Designing a minibinder against ribonuclease VapC

The target is a VapC ribonuclease from Microbacteriaceae, a member of a family known as the toxins of bacterial toxin–antitoxin systems. The site spans its N-terminal segment, the end of a helix and a strand near the C-terminus.

Target sequence: MATEHRRARYLIDNSVWARLSTDPEVVAALKAFVDFAAPDDVLICPPIAAEVGFGARTPAEHRALREHLSAFPECNEHPTADETMSIQTRLCEGGLLRAAGAMDTVIAAYAIKNEATLLHYDRDFEHIGSVEPQFRHEWIVPRGSLR

The starting binder has 93 residues: SVTEEVLEEVARIALEEAGMPDVKIEGAEYEDEIGNNSDYIVFLEDNMRLPVRYNSSSGRFRTGNIYSVDPETGEETLVKEVNLEIRIPLSLR

Modelled complex:
Amino acid sequence: MATEHRRARYLIDNSVWARLSTDPEVVAALKAFVDFAAPDDVLICPPIAAEVGFGARTPAEHRALREHLSAFPECNEHPTADETMSIQTRLCEGGLLRAAGAMDTVIAAYAIKNEATLLHYDRDFEHIGSVEPQFRHEWIVPRGSLR
Amino acid sequence: SVTEEVLEEVARIALEEAGMPDVKIEGAEYEDEIGNNSDYIVFLEDNMRLPVRYNSSSGRFRTGNIYSVDPETGEETLVKEVNLEIRIPLSLR
Repeated sequence: MATEHRRARYLIDNSVWARLSTDPEVVAALKAFVDFAAPDDVLICPPIAAEVGFGARTPAEHRALREHLSAFPECNEHPTADETMSIQTRLCEGGLLRAAGAMDTVIAAYAIKNEATLLHYDRDFEHIGSVEPQFRHEWIVPRGSLR
Repeated sequence: SVTEEVLEEVARIALEEAGMPDVKIEGAEYEDEIGNNSDYIVFLEDNMRLPVRYNSSSGRFRTGNIYSVDPETGEETLVKEVNLEIRIPLSLR
């Protein structure tokens, strides 16, 4: 495997956003990530935005979440149905079709299409990464460190 | 493990992408660690610095921006935006 490089781009999964109110270690890690990065390195995509917004309990909370997410540039590229299902094919061939959710698979397809690395705290993405070499991902804090 | 040799290779890639291929690398130091990230500073000629982050979850490096430090005041000035994700082969890590 040769040395390779690309422009650093990131997507932040809802498993990170949803923990900001409860997990100070995630808050600290996200702050350290943001302080290192240029502001336009982090993108937003429809499935992530939808999941973040789905967590709102009131219209005011949803508006606040929507306003926060509006600070991030949207992904320019959208995966096709075939590109998304190709990831599912690889999961299925690996005996892992049920190990990752359908929405997580769409998110991984967005990460691949937009050449972005996904920040998360959800082992589903580790399963996807095990069968899809083009999908890059990072745990926001060490796996298992939150409890 | 992340060695000075690996950090210098990361910096060489960043300098080439920045259009600064002739800038000399003077060394590197460990700076900090948070979670899966280990942070380093690569020292370049003319009081320039390149931040480098290694993420143990992905096994990849990320570069920050090249900045200079005024030796009298400590003031940091942006020199060049460099924003790369870099993988180094296992034989070099």

All structures here are computed models of the complex, and every outcome is a prediction drawn from them, not a measurement. Each step mutates the binder and is compared with the incumbent, the best design so far.

1. What does S58A+L84A, in a loop and strand 7, do to the starting design? Predicted affinity falls sharply. Originally S58 hydrogen-bonds to the target's E138, and L84 rests against its H5. The variant cannot be placed reliably, so its contacts are unknown, though alanine offers neither a hydroxyl nor much nonpolar surface.

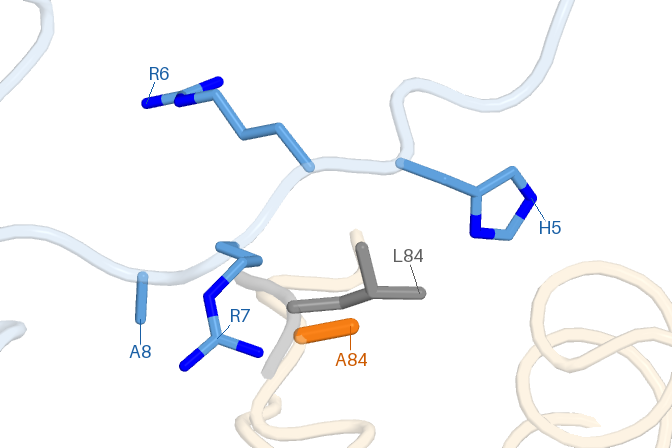
L84A near target H5, R6, R7 and A8, with the old side chain gray, the new one orange and target residues blue. Only one of the repeated predictions is pictured each time, with dashes for its possible hydrogen bonds; the discussion ignores those that don't recur across predictions.

2. How does the loop pair S57Q+N83H fare? Predicted affinity increases, and this becomes the incumbent. Q57 keeps serine's hydrogen bond to the target's W139 backbone and also reaches that of H137. H83 retains the main-chain bond to target A8 and gives up a bond to D41, but lies against F36 and A37 and bonds to the A38 backbone. Binder R62 also gains a salt bridge to target E138. Longer reach may help at either mutated position.

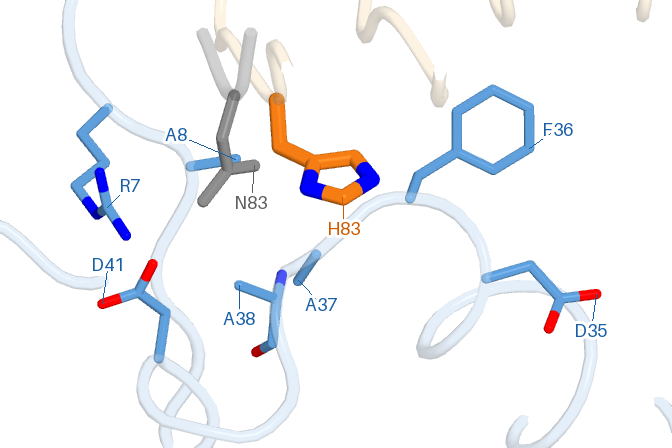
N83H with target A8, F36, A37, A38 and D41.

3. What follows from E17L+G64L, in helix 1 and a loop? Predicted affinity decreases. L17 still touches the target's H5 but cannot hydrogen-bond to it as glutamate does. L64 meets target F36 and A37, where glycine only grazes F36. The added nonpolar contact may not repay the lost bond, or the loop may need glycine's flexibility.

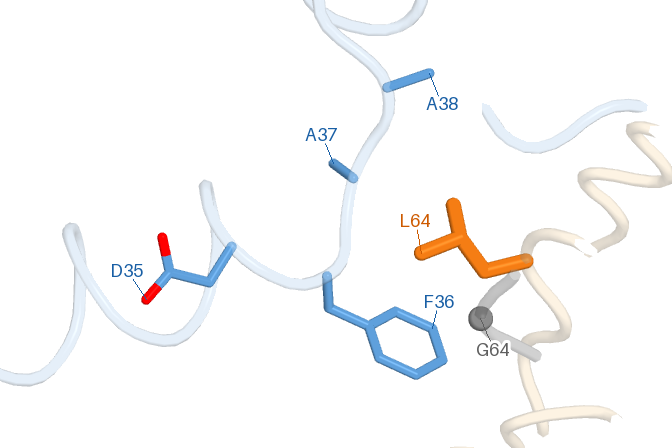
G64L beside target F36 and A37.

4. How does strand 7 respond to E85R+R87F? The pair is predicted to diminish binding greatly. E85 forms salt bridges with the target's R6 and R136 and a hydrogen bond with T117. R85 loses these and puts positive charge beside both arginines. F87 preserves the contacts with target M1 and E4, so charge reversal is the likelier cause.

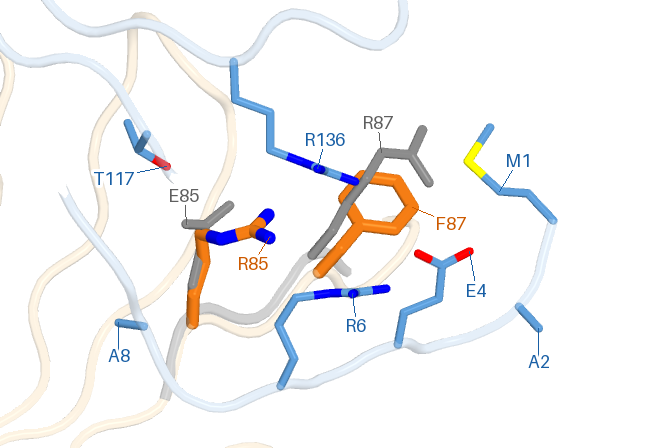
E85R and R87F with target M1, E4, R6, T117 and R136.

5. What about R53E+L84M, in strands 3 and 7? Predicted affinity falls steeply. E53 stays against the target's F36 but loses arginine's hydrogen bond to the A32 backbone, plausibly because a carboxylate cannot donate to a carbonyl. M84 touches target H5 much as leucine does.

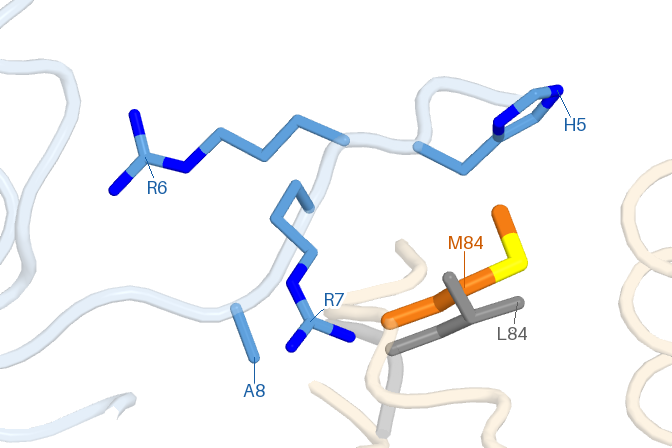
L84M near target H5, R6, R7 and A8.

6. What happens with P51V+P89N, in strand 3 and the tail? Predicted affinity decreases. V51 keeps the contact with the target's F36, while N89 touches A2 but loses M1. The bond from binder E17 to target H5 also disappears. Proline's rigidity may help position these segments.

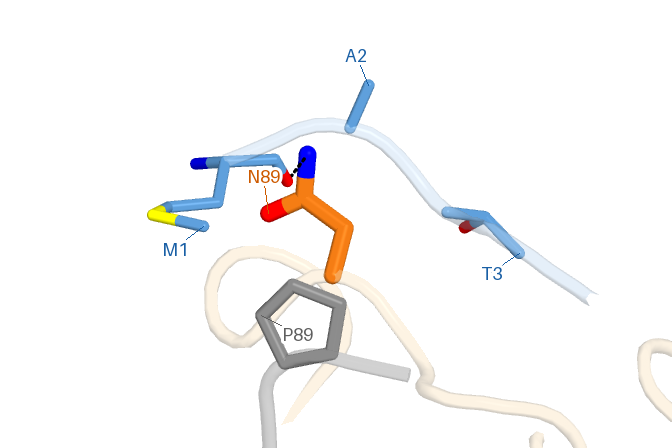
P89N beside target M1, A2 and T3.

7. Where does R62P+R87M, in strands 4 and 7, lead? It brings a large decrease in predicted affinity. R62 hydrogen-bonds to the target's Y10 and T117 and pairs with E138, whereas P62 keeps only contact with F36 and may distort its strand. M87 retains the backbone bond to target E4, which points suspicion toward position 62.

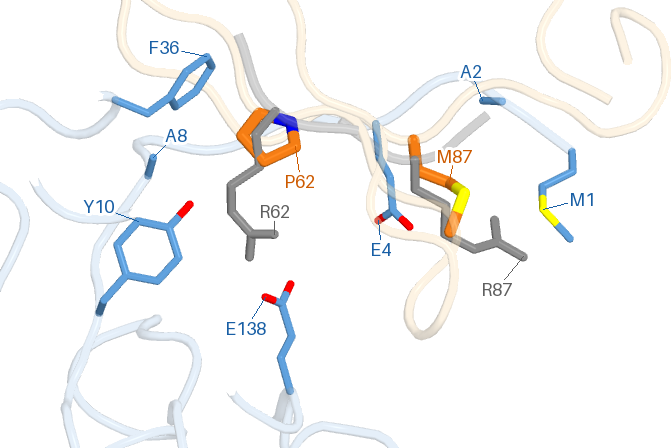
R87M and R62P with target E4, Y10, F36 and E138.

8. What is the effect of S58L+G64W, both in loops? Predicted affinity falls. The binder shifts on the target: L58 lies against F33 and F36 instead of bonding to E138, and W64 meets A38. Binder N55 also leaves E138. The new hydrophobic contacts seem a poor substitute for the polar ones.

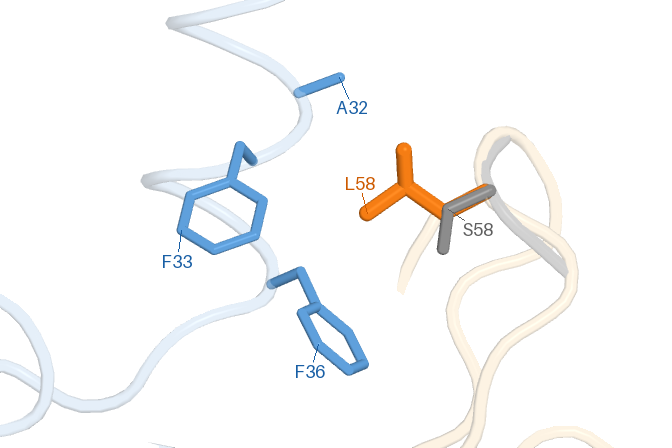
S58L with target A32, F33 and F36, the old binder laid onto the new pose.

9. And I13V+I34V, in helix 1 and strand 1? Predicted affinity rises, making this the new incumbent. V13 touches the target's H5 as isoleucine does, and neither residue at position 34 has a lasting target contact. A few interactions elsewhere disappear, including the bond from binder N55 to target E138, so the contacts do not explain the gain.

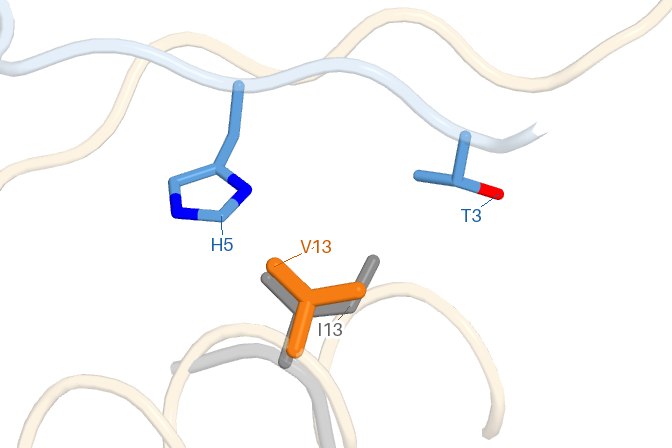
I13V near target T3 and H5.

10. How does R60Y+R62M change things on strand 4? Predicted affinity decreases sharply. Y60 stays against the target's R136 and removes a pairing of like charges. M62 lies among target A8, Y10, F33 and F36 but loses the bonds to Y10 and T117 and the salt bridge to E138. Together with step 7, this suggests that nonpolar contact cannot replace arginine's polar network.

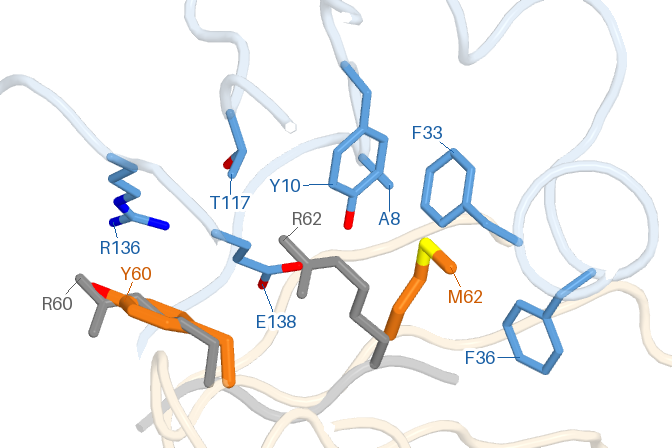
R62M and R60Y with target Y10, F36, T117, R136 and E138.

11. What comes of N36Y+D39F, in a loop and strand 2? The combination is predicted to diminish binding markedly. Y36 adds the target's W139 to an existing contact with P142, and F39 reaches target F36, where aspartate has no regular partner. Meanwhile, binder R53, Q57 and S58 lose hydrogen bonds to target A32, H137 and E138, respectively. The rings may be pushing these donors out of position.

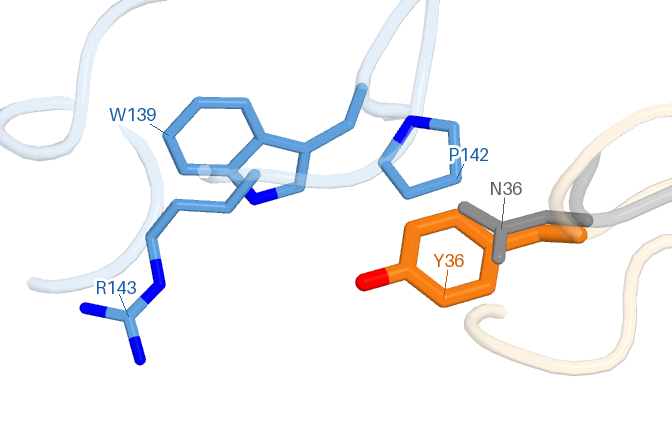
N36Y beside target W139, P142 and R143.

12. How does R53Q+R87G, in strands 3 and 7, compare? Predicted affinity is essentially unchanged, and the incumbent stays. Q53 preserves the bond to the target's A32 backbone and the contact with F36. G87 still bonds to target E4 through its main chain. Unless opposing effects cancel, position 53 can manage with a long neutral donor, and position 87 needs little beyond its backbone.

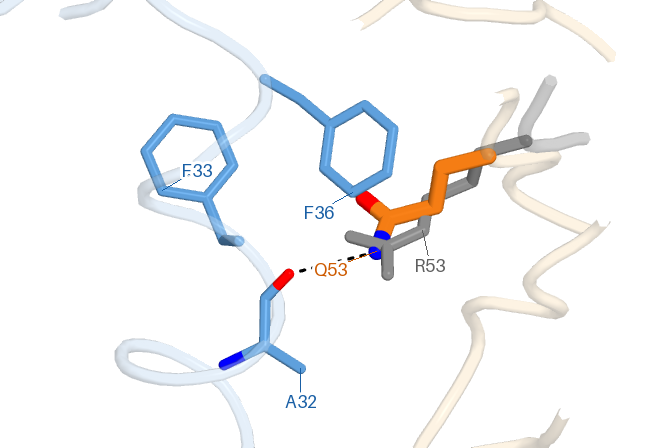
R53Q with target A32, F33 and F36.

13. What does R53N+P89L do in strand 3 and the tail? Predicted affinity falls a long way. N53 touches the target's F36 but loses the A32 bond, perhaps because asparagine is shorter than glutamine. L89 trades target M1 for E4 and gains a backbone bond to A2, while binder E9 loses its bond to target T3. Either mutation could contribute.

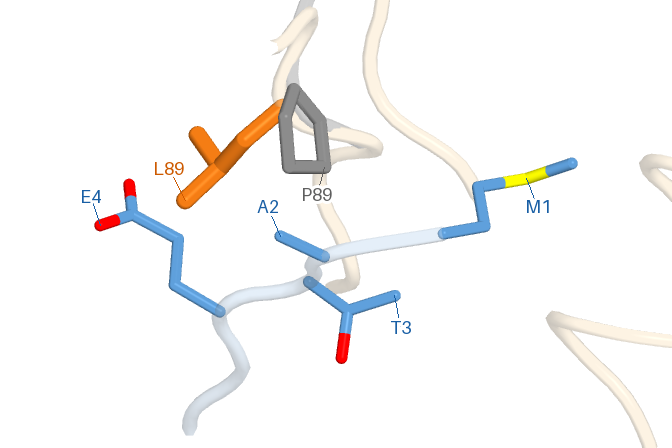
P89L along target M1, A2, T3 and E4.

14. What results from D39F+G64S, in strand 2 and a loop? The decrease in predicted affinity is large. Both new residues press against the target's F36, and S64 bonds to its backbone. However, binder H83 loses target F36 and A37, and R53 again loses the A32 bond, as it does with D39F in step 11. Crowding around F36 is a plausible cause.

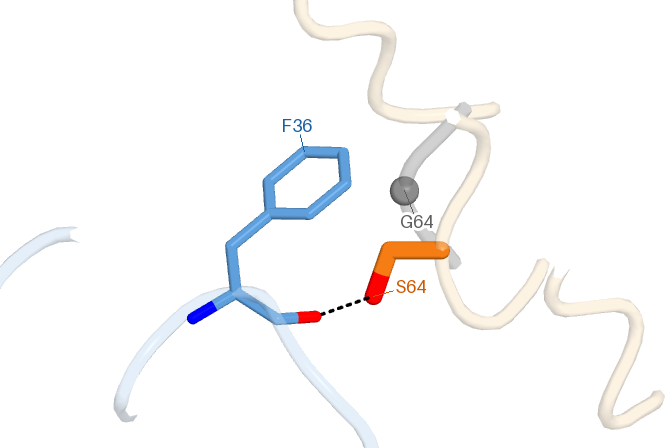
G64S beside target F36.

15. What of P51K+R53D, both in strand 3? Predicted affinity falls heavily. In the incumbent, both positions lie against the target's F36, and R53 bonds to A32. The variant has no dependable modeled placement. Aspartate is short and no donor, and lysine brings charge toward an aromatic surface, so either may fit badly.

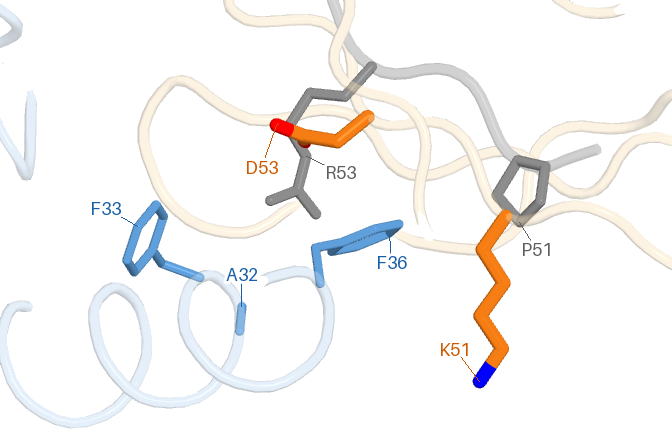
R53D and P51K with target A32, F33 and F36.

16. How does L84V+I86T play out on strand 7? It is predicted to diminish binding substantially. Both residues still touch the target's H5, and T86 adds a bond to the E4 backbone. But binder R87 loses its main-chain bond to E4, and P89 leaves target M1 and A2. Smaller side chains may let the strand pairing fray.

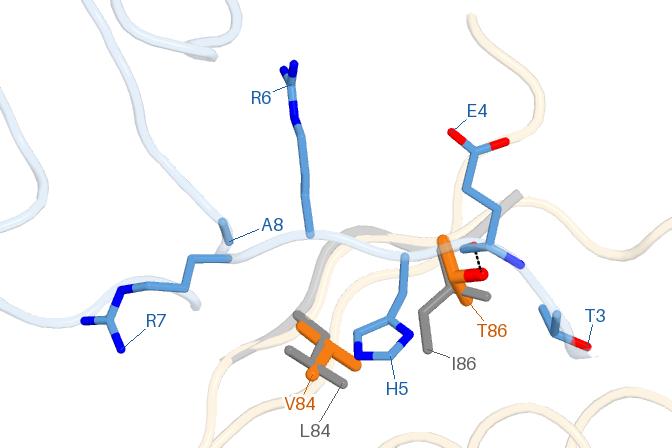
L84V and I86T along target T3 to A8.

17. What happens with V13K+V52A, in helix 1 and strand 3? Predicted affinity decreases greatly. K13 touches the target's T3 instead of H5, while position 52 only brushes target F36 before and after. Lost nonpolar cover for H5 or weaker packing within the binder could be responsible, but the contacts do not settle it.

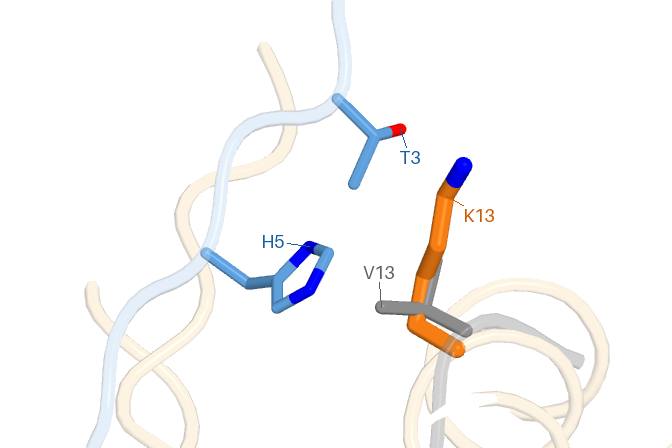
V13K near target T3 and H5.

18. What does R53V+E85L bring to strands 3 and 7? Predicted affinity falls drastically, and the model finds no trustworthy binding arrangement. Valine cannot supply R53's bond to the target's A32, nor leucine E85's salt bridges to R6 and R136. Both losses fit steps 4, 5 and 13, though their shares cannot be separated.

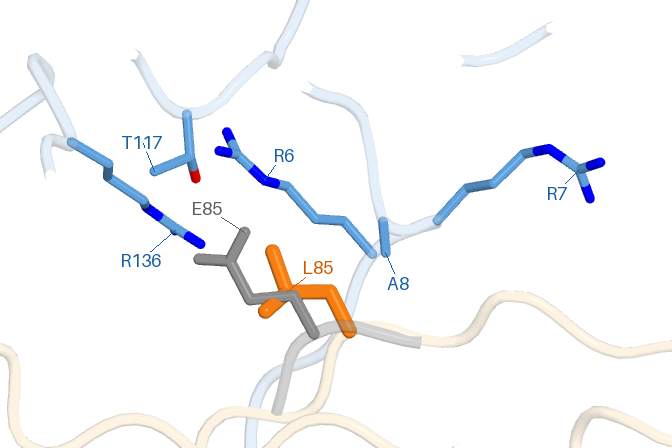
E85L with target R6, T117 and R136, the variant laid onto the earlier design's pose.

The best design is the incumbent from step 9, carrying I13V+I34V+S57Q+N83H. Its predicted affinity is far higher than the starting design's, and its interface is modeled with confidence.

Final sequence: SVTEEVLEEVARVALEEAGMPDVKIEGAEYEDEVGNNSDYIVFLEDNMRLPVRYNSQSGRFRTGNIYSVDPETGEETLVKEVHLEIRIPLSLR

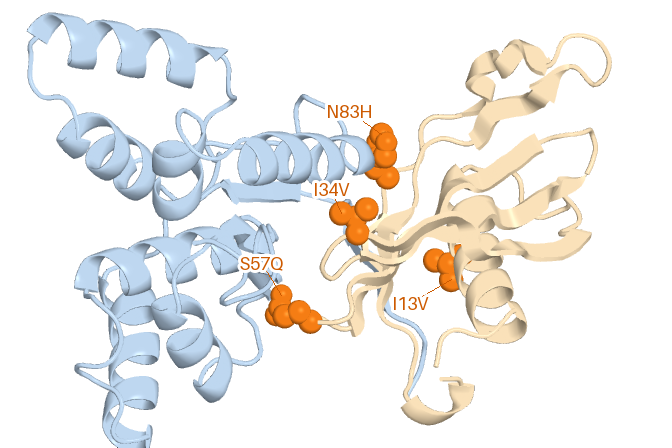
The whole final complex, with the target pale blue, the binder pale orange and side chains that differ from the start as orange spheres.

Because the mutations come in pairs, preferences at single positions remain inferences. The predictions favor a binder whose residues 83 to 87 pair backbone to backbone with the target's A8, R6 and E4, with nonpolar V13, L84 and I86 around target H5 and E17 bonding to it. The side chain at 87 appears dispensable.

They also favor acidic E85 facing the target's R6 and R136, and basic R62 linking Y10, T117 and E138. Position 53 suits a long donor, arginine or glutamine, that reaches the A32 backbone. Binder Q57 and S58 supply hydrogen bonds along target H137 to W139, while H83 and P51 lie against F36 and P89 meets the N-terminus.

The changes to avoid, on these predictions, are replacing those polar residues with hydrophobic ones, reversing the charge at 53 or 85, shrinking 84 and 86, and crowding target F36 from positions 39 or 64.